Client: The target is translation initiation factor IF-1 from Helicobacter acinonychis.

Target sequence: MARDDVIEVDGKVIEALPNATFKVELDNKHVVLCRISGKMRMHYIRIALGDRVKLELTPYSLDRGRITFRYK

Starting minibinder: SEEDRERARLHRESFKTVKEVLRLAVLIAGYPEMKGRPDFLSLLEQYAAAVRAADSRDLKVLRETLPALRKLHAQMRGMYEAVKAAWAARQ

Computed backbone of the complex, before any changes:
């Protein structure tokens, strides 16, 4: 169950995968499999290889996250 | 009720600790030597179980879970400090 108990971390997109899925490498080299947030999808935010992003991790997974912001 | 207030407090304190442990686990996971390491995997299994327990409505479970999370936090912090120090020595 997703809850408001998330941590926020920053990373760089290192791989674009099918179905709006991305591998994001954190600054410590940990890799997280992410999807873009529904809000970003609604605003047609595009994520590309090399983009710096903010993502949320829930308590239930170390390896999966949600991209919530694309840095300029 | 008294029990409802205690339940809410334990839940809040437990998930505060859960976030601290998650942050440490993410930091540890970035070290290549930790990939697949049995002692780290064991702590992750304990963490996963504690997260499920912290979401319980059972007050006895909640009362037991918070100290377990605090112990796990200390163990995870110790592991992080050890692996960080070992990595720095190799640079």
């Amino acid at each position: 169950m997703a809850r408001d108990d998330v941590i926020e971390v920053d990373g760089k997109v290192i791989e674009a995968l099918p179905n709006a899925t991305f591998k994001v490498e954190l600054d410590n080299k940990h890799v997280v499999l992410c999807r873009i947030s529904g809000k970003m999808r609604m605003h047609y935010i595009r994520i590309a290889l090399g983009d710096r992003v903010k993502l949320e991790l829930t308590p239930y997974s170390l390896d999966r996250g949600r991209i919530t912001f694309r840095y300029k | 009720s008294e029990e409802d207030r205690e339940r809410a407090r334990l839940h809040r304190e437990s998930f505060k600790t859960v976030k601290e442990v998650l942050r440490l686990a993410v930091l540890i996971a970035g070290y290549p030597e930790m990939k697949g390491r049995p002692d780290f995997l064991s702590l992750l299994e304990q963490y996963a179980a504690a997260v499920r327990a912290a979401d319980s409505r059972d007050l006895k479970v909640l009362r037991e879970t918070l100290p377990a999370l605090r112990k796990l936090h200390a163990q995870m912090r110790g592991m992080y400090e050890a692996v960080k120090a070992a990595w720095a020595a190799r640079q």

Consultant: All structures and binding outcomes here are computed predictions, not experimental measurements.

Client: The binder's Ala29, in helix 1, rests against target His30. Is Ala29Met predicted to weaken binding?

Consultant: No, to strengthen it. Methionine also meets His30, and its longer, flexible side chain probably covers the ring better. This variant becomes the parent, the best design so far, on which new substitutions are made.

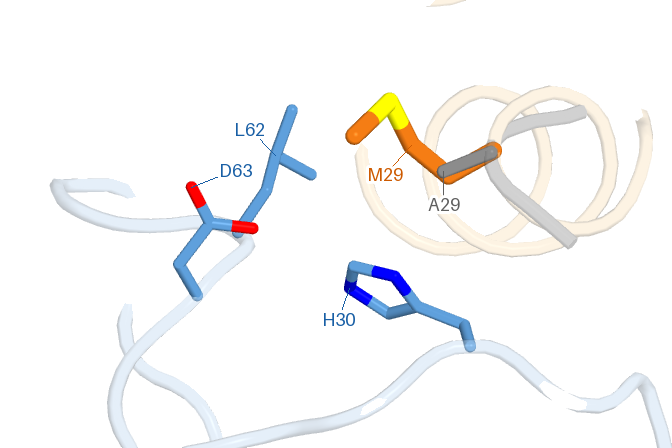
Ala29Met is shown with the old side chain gray, the new one orange, and target His30, Leu62 and Asp63 blue. Throughout, dashed lines are the polar contacts of just the one model drawn; the description keeps to bonds found in a majority of the models.

Client: In helix 1, Val26 has a backbone hydrogen bond to target Asn28, and Met29 touches target His30. Is Val26Leu + Met29Ser a predicted gain, loss or wash?

Consultant: A large loss, with no reliable binding pose. Leucine may crowd its site, or serine may give up useful packing, but the effects can't be separated.

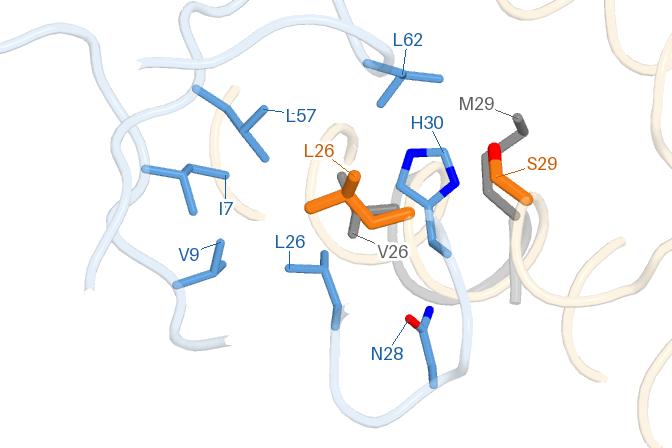
Val26Leu + Met29Ser is shown with target Asn28, His30, Leu57 and Leu62.

Client: Lys35, in a binder loop, only grazes target His30. How does Lys35Asn stack up against the parent?

Consultant: Behind it in predicted binding. Asparagine makes no lasting target contact, though binder Asp55 now touches target Met1. Lysine's reach or charge may help beside this acidic surface.

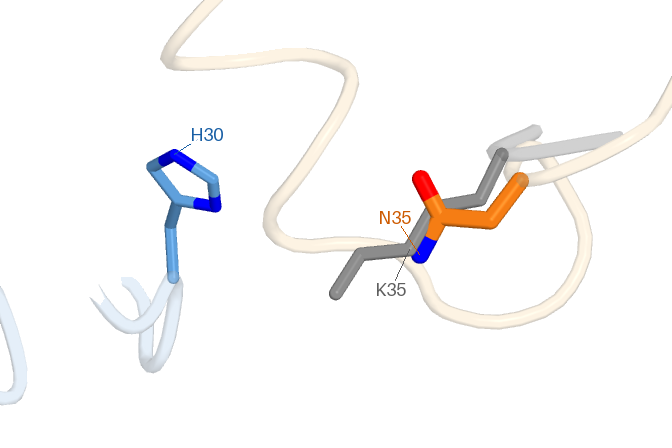
Lys35Asn is shown with target His30.

Client: Val51 in helix 2 sits against target Pro59 and Tyr60, while Trp87 in helix 3 has no consistent target contact. Does Val51Ala + Trp87Ala weaken modelled binding?

Consultant: Yes, greatly. Ala51 only brushes those loop residues, and helix 1 contacts shift, with binder Phe15 and Val18 leaving Pro59. Looser packing on the loop is plausible, though losing tryptophan could also affect the binder's fold.

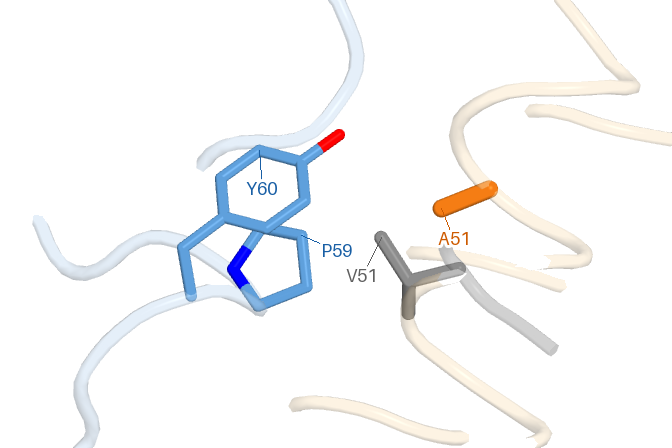
Val51Ala is shown with target Pro59 and Tyr60.

Client: In helix 1, Lys19 lies against target Asp5 and Ile7, and Met29 against target His30. Is Lys19Trp + Met29Ser a gain, loss or wash?

Consultant: A large predicted loss, leaving the binder's placement uncertain. Tryptophan puts a bulky neutral ring beside an aspartate, and serine shortens position 29. Either could be responsible.

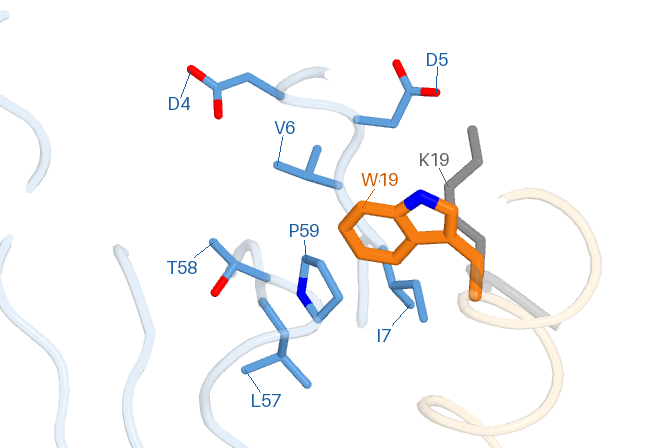
Lys19Trp is shown with target Asp4, Asp5, Val6 and Ile7.

Client: How does Val51Ala alone, trimming the side chain on target Pro59 and Tyr60, compare with the parent?

Consultant: Far behind in the predictions, with no dependable pose. So it does harm even with binder Trp87 intact. This particular parent seems to rely on valine's extra bulk against the loop.

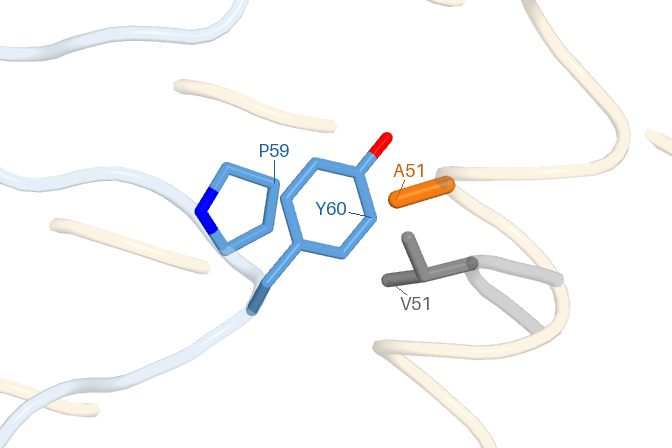
Val51Ala is shown beside target Pro59 and Tyr60.

Client: In helix 1, Ala25 touches target Leu62, near Met29 on target His30. Is Ala25Val + Met29Gly expected to bind more weakly?

Consultant: Yes, much more weakly, and no clear complex emerges. Valine and glycine both suit helices less well than the residues they replace, and glycine removes the side chain facing His30. Either substitution may contribute.

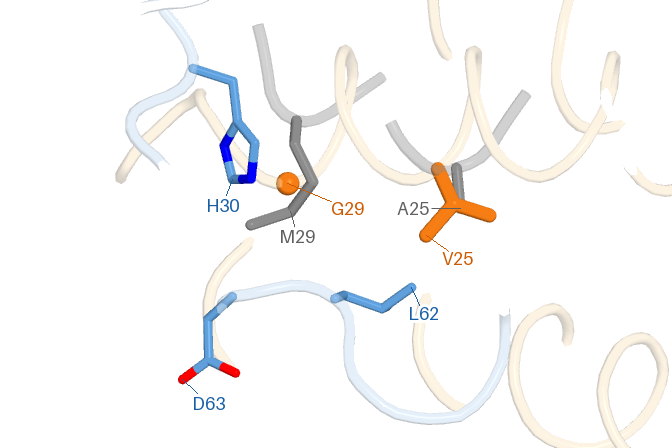
Ala25Val + Met29Gly is shown with target His30, Leu62 and Asp63.

Client: Quick check on Lys19Arg, where lysine contacts target Asp5 and Ile7: gain, loss or wash?

Consultant: A predicted gain, so Arg19 joins Met29 in the parent. Arginine keeps Ile7, lies against target Asp4 and hydrogen-bonds to its backbone. Binder His11 and Phe15 also engage Asp4, and binder Val18 meets Asp5, while some packing on target Pro59 and Leu62 goes. Arginine's broad, hydrogen-donating tip probably helps secure this acidic stretch.

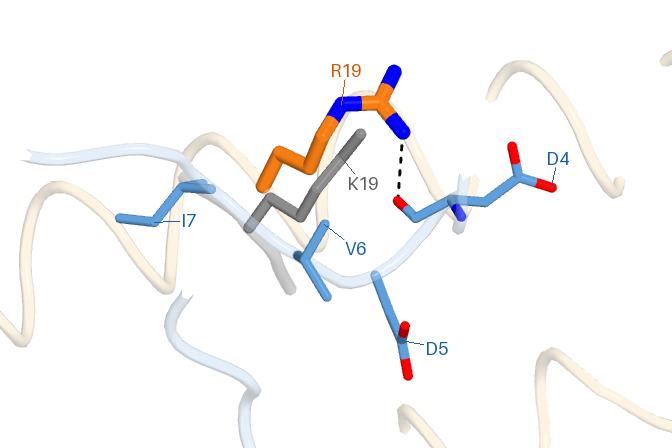
Lys19Arg is shown with target Asp4, Asp5, Val6 and Ile7.

Client: Binder Met29 now touches target Leu62 as well as His30. How does Met29Ala stack up?

Consultant: Far behind the parent in computed binding. Alanine retains His30 but loses Leu62, and binder His11 and Phe15 let go of target Asp4 as contacts rearrange. This single substitution shows that methionine matters, probably because it spans His30 and Leu62.

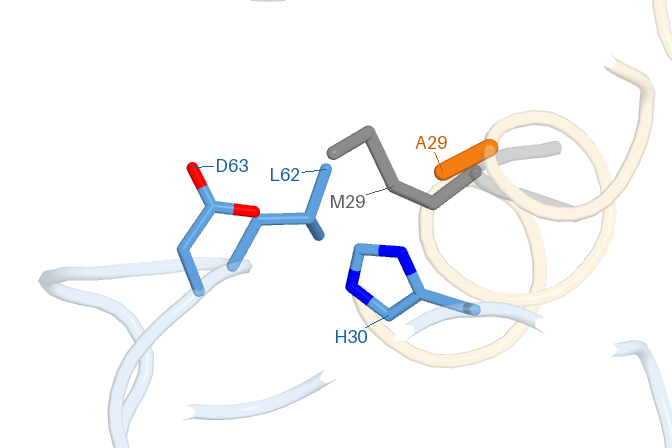
Met29Ala is shown with target His30, Leu62 and Asp63.

Client: Leu22 in helix 1 nestles among target Ile7, Thr58 and Pro59, while Met29 covers target His30 and Leu62. Does Leu22Asp + Met29Trp weaken predicted binding?

Consultant: Yes, severely, with no trustworthy pose. Burying aspartate's charge on a largely nonpolar patch is likely costly, but tryptophan may also be too large for its site.

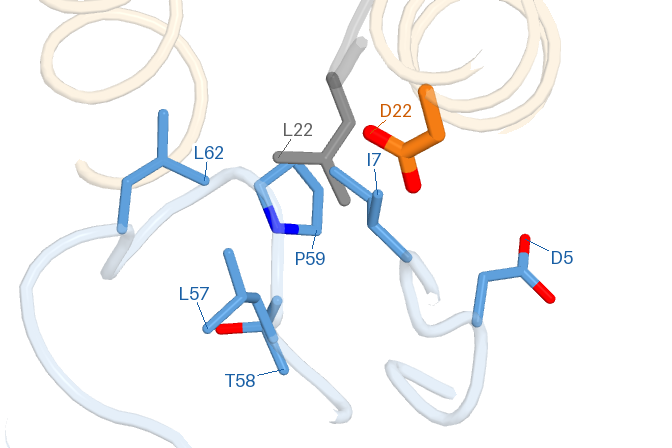
Leu22Asp is shown with target Ile7, Leu57, Thr58 and Pro59.

Client: Neither Asp55 in helix 2 nor Glu64 in helix 3 keeps contact with the target. Is Asp55Arg + Glu64Lys a gain, loss or wash?

Consultant: A predicted gain, and both pass into the parent. Arg55 forms salt bridges with target Asp4 and Asp5, while Lys64 finds no regular partner. The contacts point toward Arg55, but both substitutions make the binder more positive, and neither is tested alone.

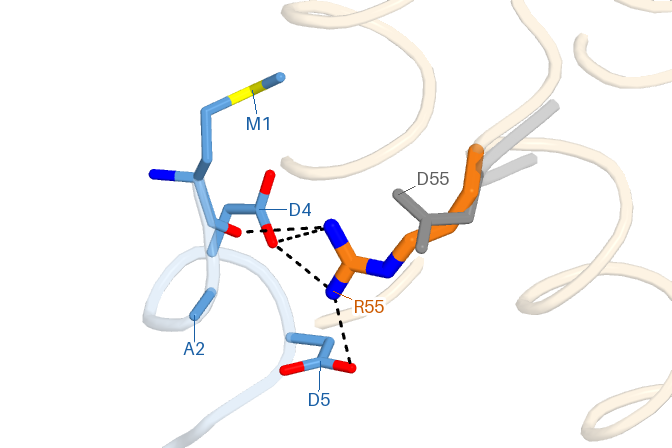
Asp55Arg is shown with target Met1, Ala2, Asp4 and Asp5.

Client: How does Arg55Tyr, replacing the arginine paired with those aspartates, compare with the parent?

Consultant: Roughly level in predicted binding, so Arg55 stays. Tyrosine leans on target Asp5 and hydrogen-bonds to it, while binder Lys35 gains a salt bridge to target Asp63. These contacts may offset the lost charge pairing.

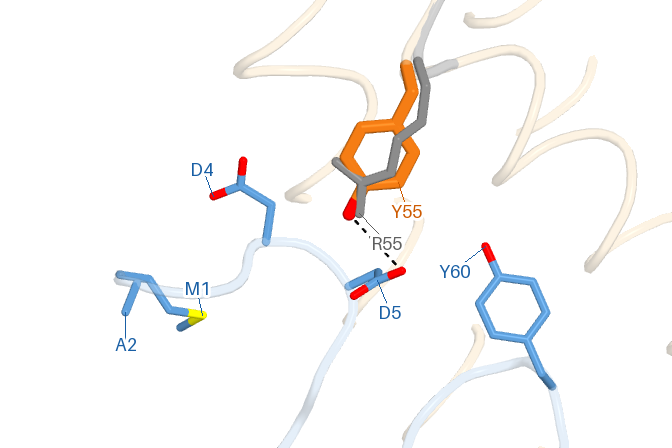
Arg55Tyr is shown with target Asp4, Asp5 and Tyr60.

Client: Does Leu22His, changing the leucine on target Ile7, Thr58 and Pro59, make a weaker binder?

Consultant: Yes, far weaker by prediction, without a settled pose. Histidine is flatter and more polar, so the site probably needs leucine's shape and hydrophobic character.

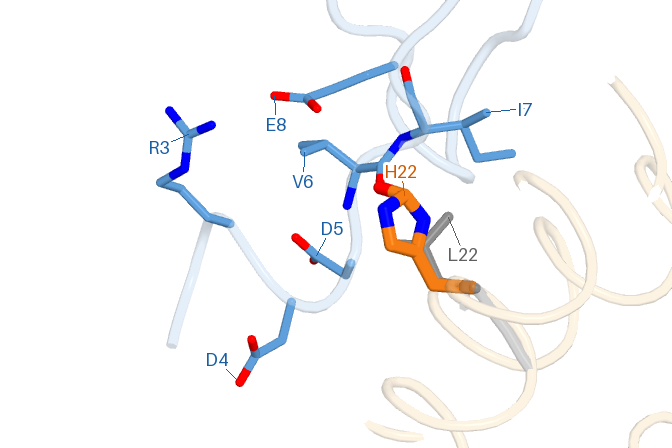
Leu22His is shown with the old binder laid onto the new pose, beside target Arg3 through Glu8.

Client: In helix 2, Tyr47 and Val51 both now rest on target Pro59. Is Tyr47Phe + Val51Ala a gain, loss or wash?

Consultant: A slight predicted gain, and both are kept. Phe47 stays on Pro59, Ala51 touches Pro59 and target Tyr60, and binder Lys35 hydrogen-bonds to target His30, though a few packing contacts disappear elsewhere. Val51Ala is very harmful in the earlier parent, so context matters. Removing the hydroxyl at 47 may let the helix settle differently, or the intervening substitutions may supply enough support.

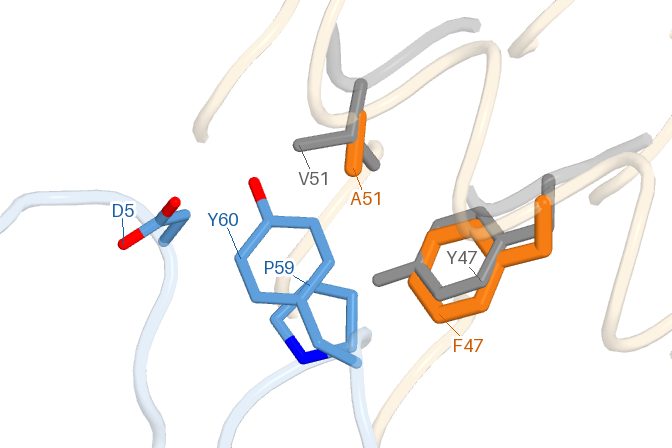
Tyr47Phe + Val51Ala is shown with target Asp5, Pro59 and Tyr60.

Client: In this parent, Arg55 has a salt bridge to target Asp5. How does Arg55Tyr stack up here?

Consultant: About level in modelled binding, so the parent stands. Tyrosine again touches and hydrogen-bonds to Asp5, suggesting that a large neutral hydrogen-bond donor can stand in for the charge.

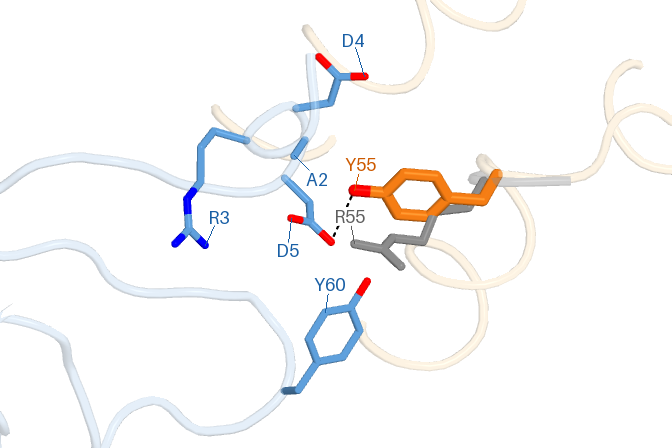
Arg55Tyr is shown with target Arg3, Asp4, Asp5 and Tyr60.

Client: Which design comes out best overall?

Consultant: The one carrying Lys19Arg + Ala29Met + Tyr47Phe + Val51Ala + Asp55Arg + Glu64Lys. Its predicted binding is far better than the starting design's, and its interface is modelled with confidence.

Final sequence: SEEDRERARLHRESFKTVREVLRLAVLIMGYPEMKGRPDFLSLLEQFAAAARAARSRDLKVLRKTLPALRKLHAQMRGMYEAVKAAWAARQ

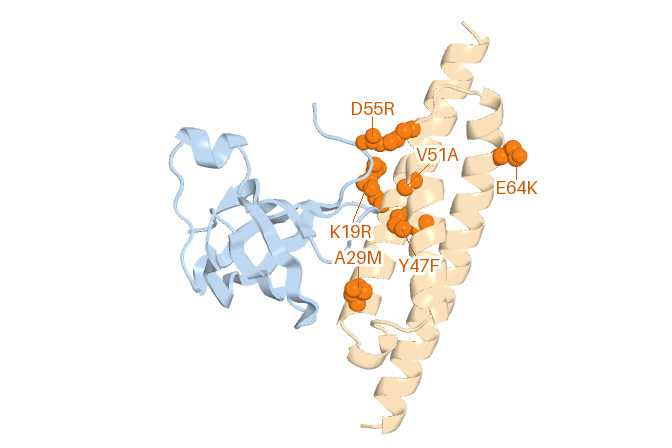
The whole final complex is shown with the target pale blue, the binder pale orange, and side chains that differ from the start as orange spheres.

Client: What does this target want from a binder?

Consultant: The predictions favor a nonpolar center with hydrogen-bond donors at its edges. On helix 1, that means leucine at 22 against target Ile7, Thr58 and Pro59, and methionine at 29 across target His30 and Leu62. Between them, binder Val26 makes a backbone hydrogen bond to target Asn28.

Facing target Asp4 and Asp5, they favor arginine at binder position 19 and either arginine or tyrosine at 55. Near target His30, lysine at 35 does better than asparagine. Target Pro59 and Tyr60 take nonpolar packing from binder positions 47 and 51, where alanine at 51 succeeds only in the later design with Phe47.

They argue against polar or charged residues at 22, against shortening 29, and against assuming that a substitution at 51 behaves alike in every parent.